The surface this nanobody covers is mostly helical, with exposed aromatic and aliphatic side chains lying among acidic ones and a short strand adding an arginine. It belongs to a toxin from Cyanophyceae, and the sequence used here may be just one domain of that protein.

Target sequence: MAAQRELSPQAQEDLIEIWSYIAQFSEEAADRIIDTIYQKADLLAQSPYMGKERSELHPSLRSFVIEKYVLFYRPIEENGIEVVRVLHGARDIEQLL

Starting nanobody (VHH): QVQLQESGGGLVQAGGSLRLSCAKSGRSVSLKAMGWFRQAPGKEREFVAAINLKSGSTNYADSVKGRFTILRDKGMNTAYLQMNSLEPEDTAVYYCAASMWSGNLRSDYVFWGQGTQVTVSS

Co-folded model of the target and the binder:
Amino acid sequence: MAAQRELSPQAQEDLIEIWSYIAQFSEEAADRIIDTIYQKADLLAQSPYMGKERSELHPSLRSFVIEKYVLFYRPIEENGIEVVRVLHGARDIEQLL
Amino acid sequence: QVQLQESGGGLVQAGGSLRLSCAKSGRSVSLKAMGWFRQAPGKEREFVAAINLKSGSTNYADSVKGRFTILRDKGMNTAYLQMNSLEPEDTAVYYCAASMWSGNLRSDYVFWGQGTQVTVSS
């Protein structure tokens, strides 16, 4: 049984926005970054504490950098994660969380 | 917005067949997979079938193997679920779903239709 990986509703919208933005320049690049985000999220689901602790933002929150994006997530009790947001690193992350 | 619209549901007698269709419209977002899930009253939504839009590879829940077939059109805008040898246990709301990722997990699917009722009478 693979580790659980959930996407919050806002994280789902974040992925759509990321794809749409990049696709203006290259659909191939947009597909690649989405694939990378899913691949890293699945890796984090198998090792939930691998990302950087971000308790200064919210309790149990962790982050993992993927190119210019930051994946914010929290571990799920037994094995897995919930992806909370996926944000461009240049944005004001504190206001968006 | 990506919009998914199911059609083809209805009432059918046991042993009968139905063909569900799911049409994608709206925003042009690269989808990797389309699939069908179903939910009977009082039960959780369960996976039925999925098709990888690029490779054509299919995956089925054990409960429907040999009876259901998932298909896609060449434009990859429509998926079909051919349901044969229907049983009363197949009664459920059937949801079309789509993913930007090629996995088979429910959490991979970010776009969902409104659902279409399939009722199989004995």
């Amino acid at each position: 049984m693979a580790a659980q990986r959930e996407l919050s509703p806002q994280a789902q919208e974040d992925l759509i926005e990321i794809w749409s933005y990049i696709a203006q320049f290259s659909e191939e690049a947009a597909d690649r970054i989405i694939d990378t985000i899913y691949q890293k999220a699945d890796l984090l689901a198998q090792s939930p504490y691998m990302g950087k602790e971000r308790s200064e933002l919210h309790p149990s929150l962790r982050s993992f950098v993927i190119e210019k994006y930051v994946l914010f997530y929290r571990p799920i009790e037994e094995n897995g994660i919930e992806v909370v947001r996926v944000l461009h690193g240049a944005r004001d992350i504190e206001q968006l969380l | 917005q990506v919009q998914l619209q199911e059609s083809g549901g209805g009432l059918v007698q046991a042993g009968g067949s139905l063909r569900l269709s799911c049409a994608k419209s709206g925003r042009s977002v690269s989808l990797k997979a389309m699939g069908w899930f179903r939910q009977a009253p009082g039960k959780e939504r369960e996976f039925v079938a999925a098709i990888n839009l690029k490779s054509g590879s299919t995956n089925y829940a054990d409960s429907v193997k040999g009876r259901f077939t998932i298909l896609r059109d060449k434009g990859m805008n429509t998926a079909y679920l051919q349901m044969n040898s229907l049983e009363p246990e197949d009664t459920a709301v059937y949801y079309c779903a789509a993913s930007m990722w090629s996995g088979n997990l429910r959490s991979d699917y970010v776009f969902w239709g409104q659902g279409t009722q399939v009722t199989v009478s004995s």

Residues are numbered sequentially along each chain, not by an antibody scheme. All structures and outcomes here are computed, so each verdict reflects a prediction and not a laboratory measurement. Every mutant is built from and compared with the best design so far, called the incumbent.

What happens when S30Q lengthens a small polar side chain in the binder's CDR1?

Result: The mutant ranks worse and is set aside. Binder Ser30 rests against target Trp19 and hydrogen-bonds to target Asp31. With glutamine the complex cannot be modelled reliably, so it is only an inference that this spot suits a short side chain.

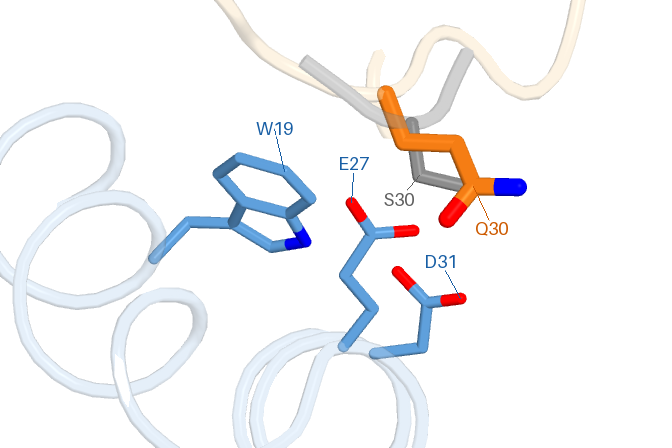
S30Q with target Trp19, Glu27 and Asp31, showing the old side chain in gray, the new one in orange and the target's residues in blue. Throughout, dashed lines are the polar contacts of just the one model drawn; the text goes by what most predictions agree on, which may be fewer bonds.

Does one extra carbon in CDR3, from V110I, make a difference?

Result: The substitution is predicted to be advantageous and joins the incumbent. Valine and isoleucine both lie against target Gln12. The partner is unchanged, but the larger branched side chain may fill the space beside it more snugly.

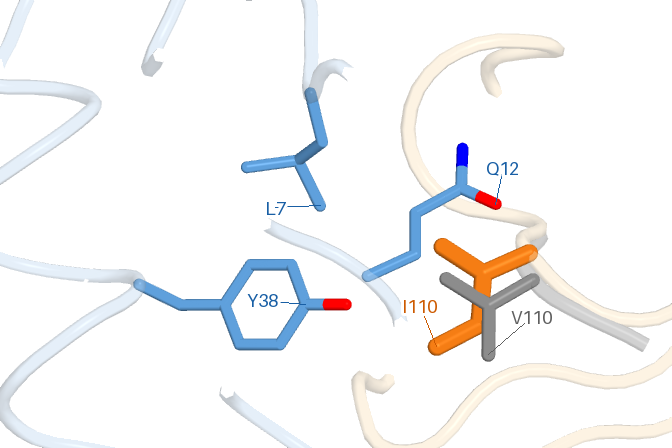
V110I with target Leu7, Gln12 and Tyr38.

How does the binder respond to S28K and V29I in CDR1, together with W101I in CDR3?

Result: Predicted affinity is much higher, and all three are carried forward. Binder Ser28 only grazed target Trp19, whereas Lys28 forms a salt bridge with target Glu27. Binder Ile29 keeps valine's contact with Trp19 and also reaches target Ile16. At position 101, tryptophan spread across target Asp35, Tyr38 and Gln39, while isoleucine touches just Tyr38. Charge pairing, wider hydrophobic contact and reduced bulk could each help, but their shares cannot be separated.

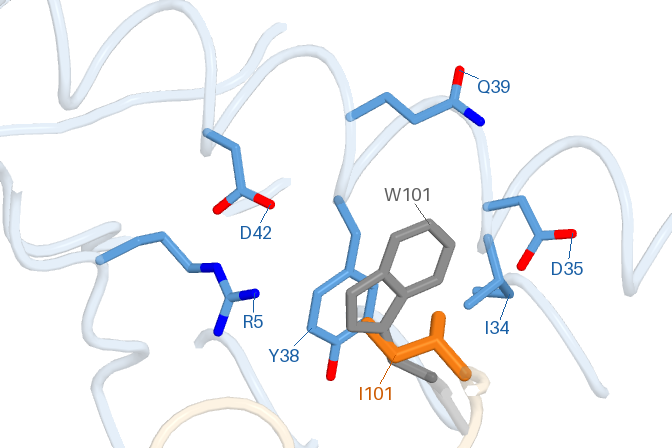
W101I with target residues including Asp35, Tyr38 and Gln39.

What does trimming a CDR2 threonine with T58A do?

Result: It is predicted to be tolerated, with no real gain, so the incumbent stays. Neither side chain has a lasting contact with the target, which fits the lack of effect.

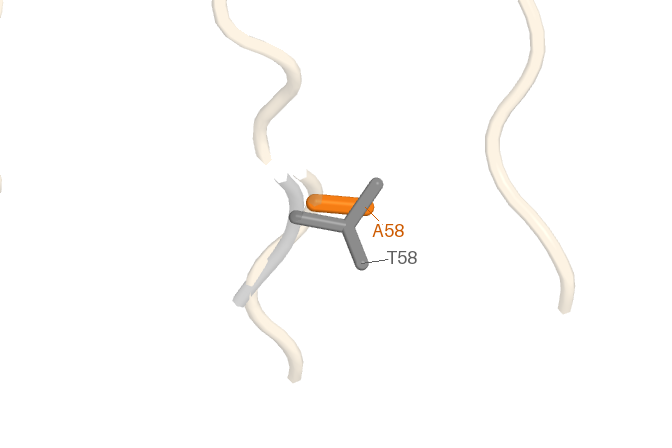
T58A, with no target residue near enough to be drawn.

Suppose I101T places a smaller, polar branched residue in CDR3: how does it compare?

Result: This mutant comes out behind in the prediction, and Ile101 remains. Threonine still meets target Tyr38, but it probably offers the ring less nonpolar surface than isoleucine does. A contact can persist while its quality changes.

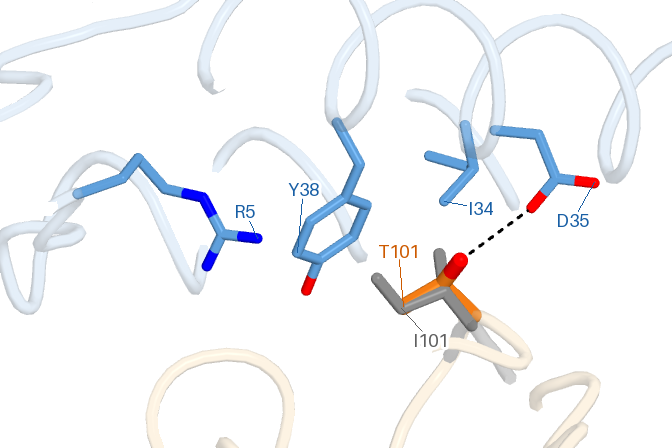
I101T with target Arg5, Ile34, Asp35 and Tyr38.

What follows from combining K32R in CDR1 with I101W and S107E in CDR3?

Result: The set is predicted to diminish binding sharply and is dropped. Binder Arg32 keeps the salt bridge to target Asp35 but loses lysine's packing against target Asp31. Tryptophan again covers target Asp35, Tyr38 and Gln39, while binder Glu107 hardly reaches target Arg5, to which serine was hydrogen-bonded. Any of these changes could contribute, and the broader footprint of tryptophan does not rescue the mutant.

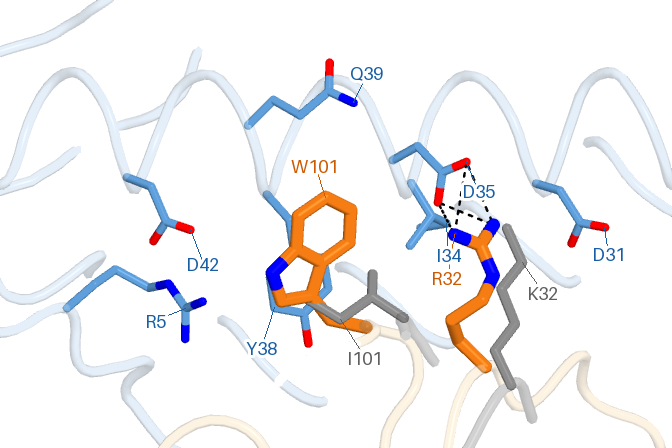
I101W and K32R with target residues including Asp31, Asp35, Tyr38 and Gln39.

How does an aromatic ring, introduced by I110Y, fare in CDR3?

Result: It ranks far worse, so the incumbent keeps Ile110. Tyrosine retains the contact with target Gln12, adds packing with target Leu7 and Tyr38, and hydrogen-bonds to target Arg5. Over in CDR1, however, binder Lys28 loses its salt bridge to target Glu27. Making room for the ring may shift the whole binder, at a cost greater than the local gains.

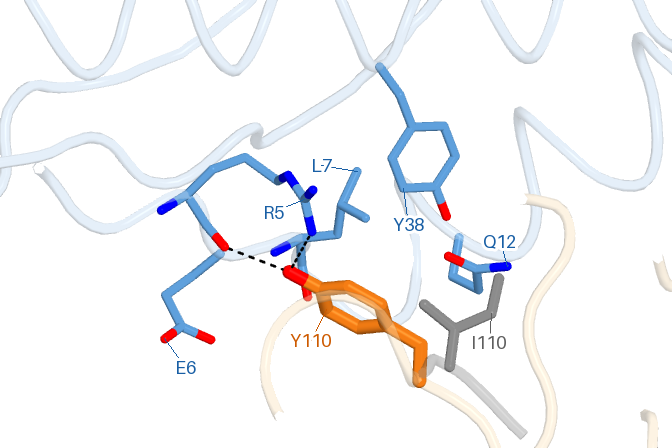
I110Y with target Arg5, Glu6, Leu7, Gln12 and Tyr38.

What if CDR3 takes M100Q, I110L and F111H at once?

Result: Predicted affinity is much lower, and none is kept. In the incumbent, Met100 lies against target Trp19 and Ile34, Ile110 against target Gln12, and Phe111 against target Ile16. The mutant has no trustworthy docked arrangement. Putting polar groups opposite hydrophobic residues is a plausible cause, though leucine's different shape may matter too.

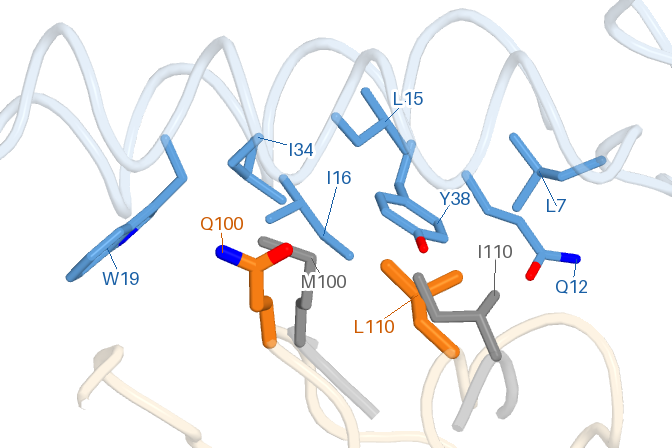
M100Q and I110L with target residues including Gln12, Trp19 and Ile34.

Does removing a CDR3 hydroxyl with S107A change the ranking?

Result: The mutant ranks about level, and the incumbent is unchanged. Alanine gives up serine's side-chain hydrogen bonds to target Arg5 but keeps the one made by its own backbone. Binder Arg27 also slips off target Ile16. Neither lost interaction appears essential here.

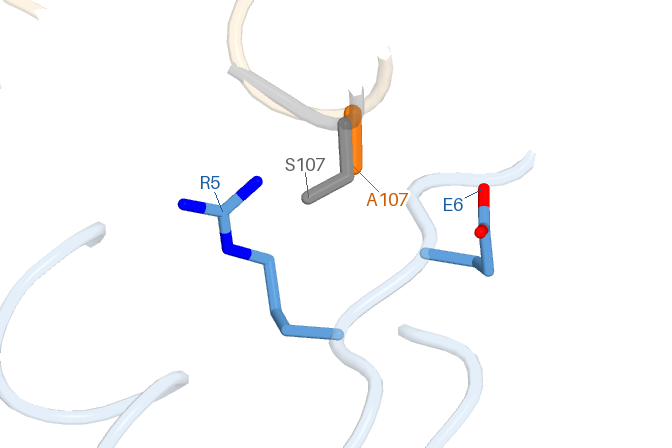
S107A with target Arg5 and Glu6.

Where do K32E in CDR1 and S107V and D108E in CDR3 leave the design?

Result: Together they are predicted to be severely damaging and are discarded. The incumbent's Lys32 touches target Asp31 and pairs with target Asp35, while its Ser107 and Asp108 hold target Arg5. No reliable placement emerges for the mutant. A glutamate at position 32 would be expected to repel those aspartates, although this mutant does not isolate the charge reversal.

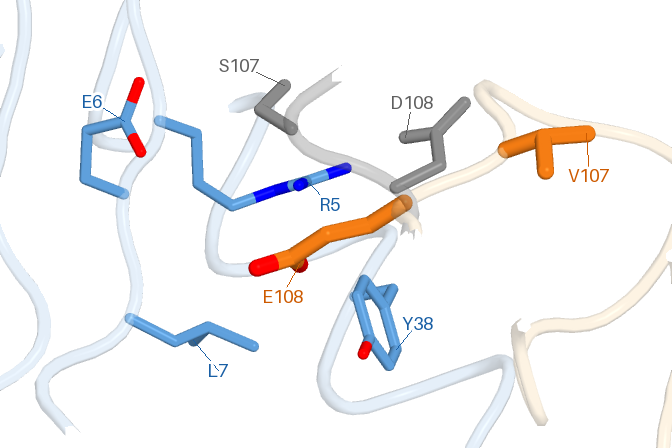
S107V and D108E, laid onto the earlier design's pose, with target Arg5, Glu6, Leu7 and Tyr38.

What happens when T58A returns alongside S102P and L105K in CDR3?

Result: The mutant comes out ahead in the prediction and becomes the incumbent. Binder Leu105 had no stable partner, but lysine forms a salt bridge with target Asp42, despite sitting near the positive target Arg5. Binder Lys32 also switches its salt bridge from target Asp35 to Asp31. Positions 58 and 102 make no lasting target contact before or after. Since T58A alone was neutral, the gain probably involves the new charge pair, a loop stiffened by proline, or both.

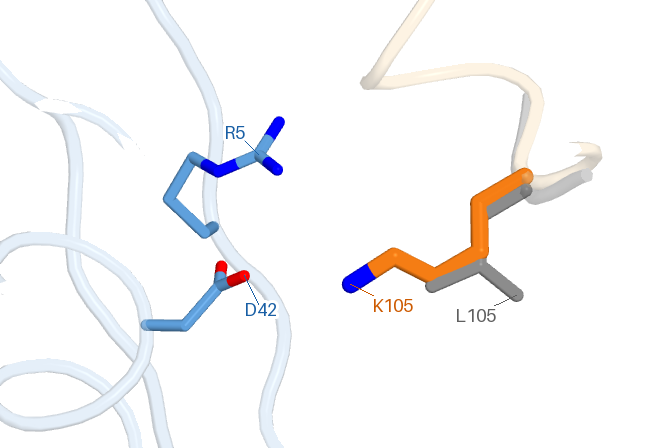
L105K with target Arg5 and Asp42.

How do R27H and I29W in CDR1 perform with S107T in CDR3?

Result: They rank far worse and are not adopted. Binder Arg27 paired with target Glu13 and leaned on target Ile16, and histidine does neither. Binder Trp29 holds on to target Trp19 but loses Ile16, and the salt bridge from binder Lys28 to target Glu27 disappears. Threonine at 107 keeps only its backbone hydrogen bond to target Arg5. Because alanine was tolerated there, the CDR1 changes are the likelier cause.

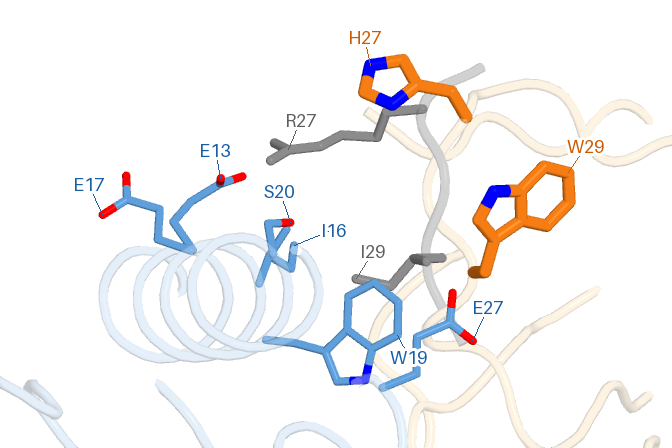
I29W and R27H with target residues including Glu13, Ile16, Trp19 and Glu27.

What is the effect of the lone CDR3 substitution M100H?

Result: It is predicted to diminish binding greatly, so Met100 stays. Flexible, nonpolar methionine fits against target Trp19 and Ile34, whereas the histidine mutant cannot be placed with confidence. A rigid, more polar ring probably suits this hydrophobic patch poorly.

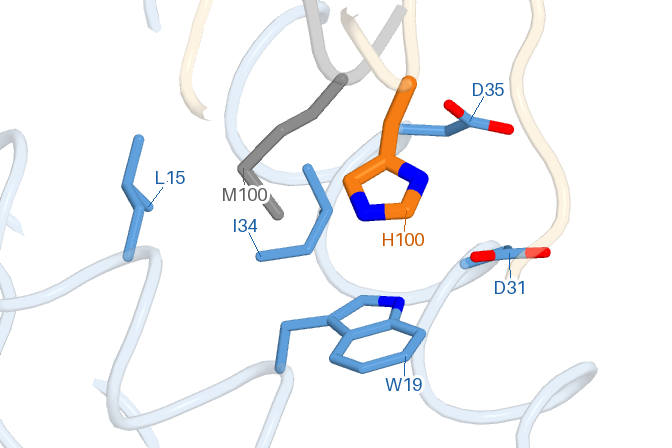
M100H with target residues including Leu15, Trp19 and Ile34.

What comes of N52R in CDR2 together with K105R and S107E in CDR3?

Result: The combination is predicted to be tolerated but does not displace the incumbent. Position 52 has no steady partner either way. Binder Arg105 behaves like lysine, pairing with target Asp42 while lying near target Arg5. Binder Glu107 keeps the backbone hydrogen bond to Arg5 and trades serine's side-chain bond for packing. Glutamate can therefore be accommodated at 107, at least in this setting.

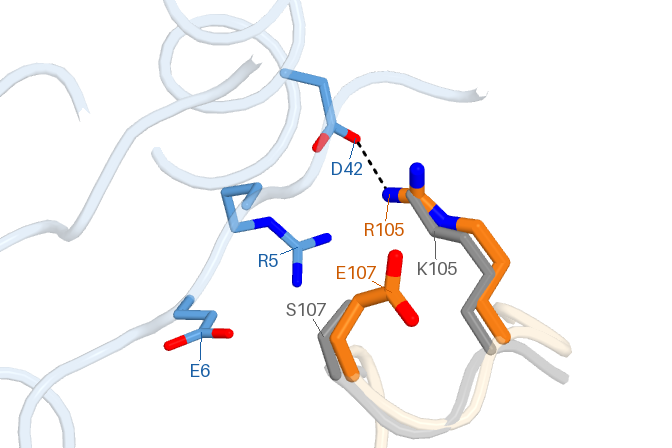
K105R and S107E with target Arg5, Glu6 and Asp42.

How does a mutant with S30R in CDR1 and S107R and I110S in CDR3 compare?

Result: It falls far behind in the prediction and is set aside. Binder Arg30 stays against target Trp19 and gains salt bridges to target Glu27 and Asp31, while binder Lys32 moves its bridge from Asp31 to target Asp35. Binder Ser110 still touches target Gln12 and adds a hydrogen bond to target Tyr38. Binder Arg107 keeps only the backbone bond to target Arg5, and binder Lys105 is no longer near that like charge. These seemingly attractive contacts do not explain the drop, though crowding at 30 or lost nonpolar bulk at 110 might.

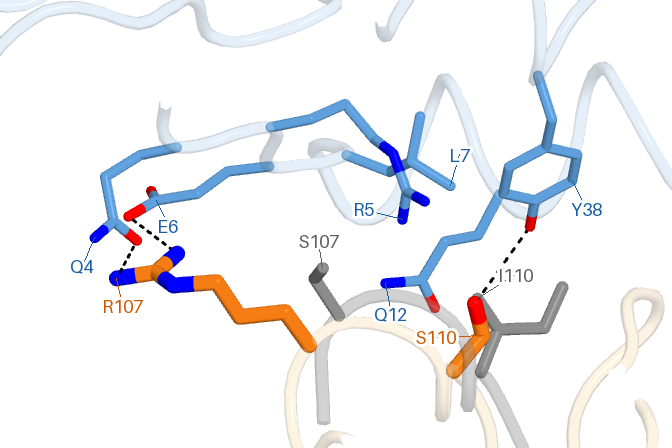
S107R and I110S with target residues including Arg5, Gln12 and Tyr38.

Does it matter if R27K exchanges one positive CDR1 residue for another?

Result: Predicted affinity is about the same, and the incumbent retains arginine. Lysine gives up the salt bridge to target Glu13 and the contact with target Ile16, hydrogen-bonding to target Ser20 instead. A long basic side chain seems to have more than one acceptable arrangement here.

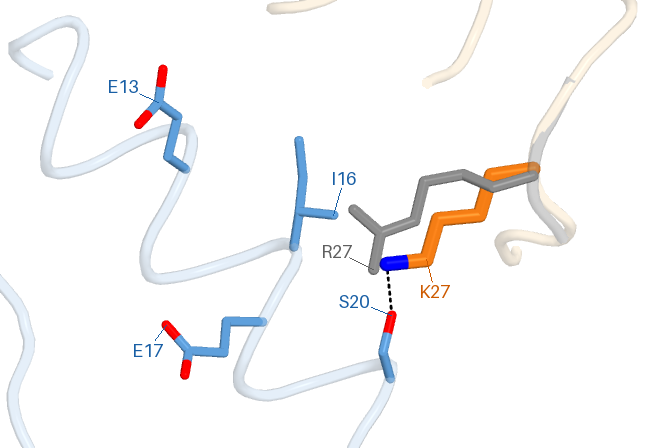
R27K with target Glu13, Ile16, Glu17 and Ser20.

What do S30T in CDR1 and I101P and K105E in CDR3 do together?

Result: The prediction finds them highly damaging, and the incumbent stands. Binder Thr30 preserves serine's contacts with target Trp19 and Asp31, adding packing on the latter, and binder Pro101 still meets target Tyr38. Binder Glu105 loses the salt bridge to target Asp42, while binder Lys32 leaves Asp31 for target Asp35. The reversed charge is a reasonable suspect, but proline's backbone constraint or threonine's extra methyl could also contribute.

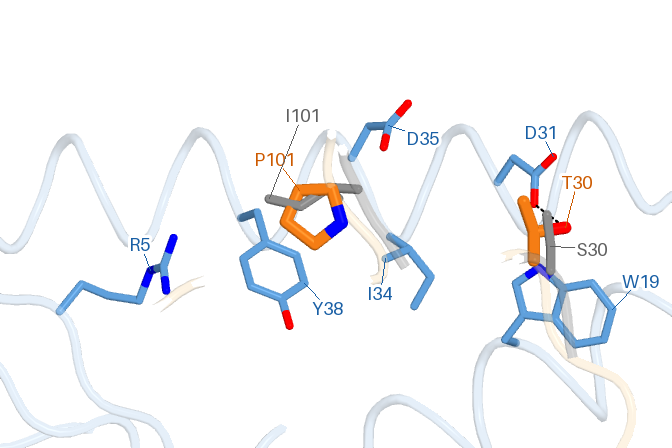
S30T and I101P with target residues including Trp19, Asp31 and Tyr38.

What is the outcome of I29L in CDR1 with D108F and F111M in CDR3?

Result: This mutant ranks far worse and is not kept. The incumbent's Ile29 touches target Ile16 and Trp19, its Phe111 also touches Ile16, and its Asp108 pairs with target Arg5. The mutant yields no dependable model of the complex. Phenylalanine cannot replace a salt bridge, and reshaping the side chains around Ile16 may add to the cost.

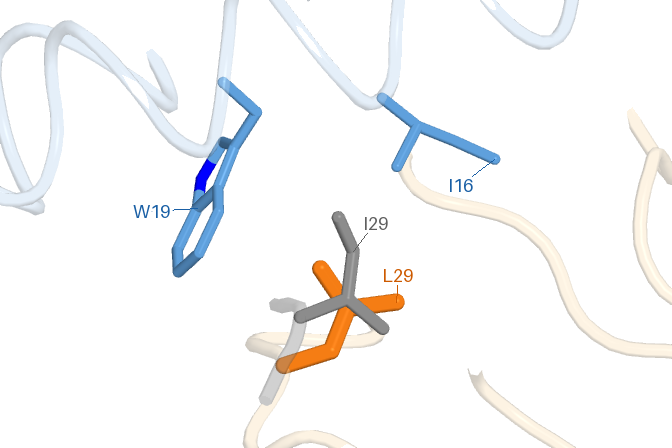
I29L, laid onto the earlier design's pose, with target Ile16 and Trp19.

The best design overall carries S28K, V29I, T58A, W101I, S102P, L105K and V110I. It ranks far better than the starting nanobody, and its interface is predicted with confidence.

Final sequence: QVQLQESGGGLVQAGGSLRLSCAKSGRKISLKAMGWFRQAPGKEREFVAAINLKSGSANYADSVKGRFTILRDKGMNTAYLQMNSLEPEDTAVYYCAASMIPGNKRSDYIFWGQGTQVTVSS

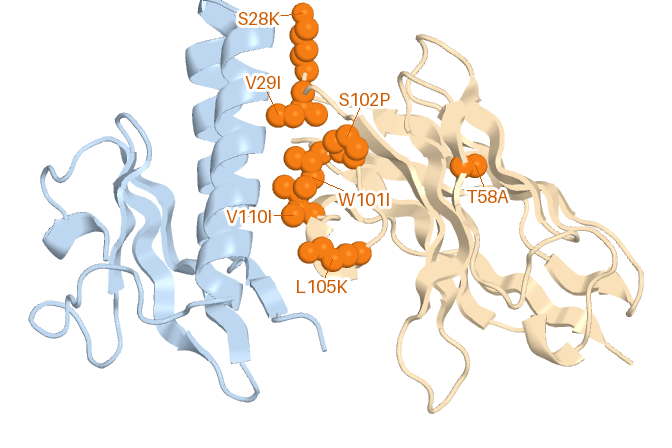
The whole final complex, with the target in pale blue, the binder in pale orange and the side chains that differ from the start as orange spheres.

Against this target, the predictions favor a hydrophobic center supplied by CDR1 and CDR3. Binder Ile29, Met100 and Phe111 cover the patch formed by target Ile16, Trp19 and Ile34, while binder Ile101 meets target Tyr38 and binder Ile110 meets target Gln12. Single substitutions support methionine at 100, isoleucine at 101 and 110, and a small serine at 30, beside target Trp19 and Asp31.

Around that center, the favored designs match the target's charges, although the evidence comes mostly from combined substitutions. Basic binder residues at 27, 28, 32 and 105 face target Glu13, Glu27, Asp31 or Asp35, and Asp42 respectively, and binder Asp108 faces target Arg5. Lysine or arginine serves at 27 and 105, and there is some freedom at 107, where the backbone can hold Arg5, and at the CDR2 positions tried.

The predictions disfavor histidine at 100, threonine at 101, tyrosine at 110 and glutamine at 30, as well as combinations that put an acid at 32 or 105, a bulky ring at 29 or a nonpolar residue at 108. They reward side chains of fitting size and charge more consistently than they reward added contacts.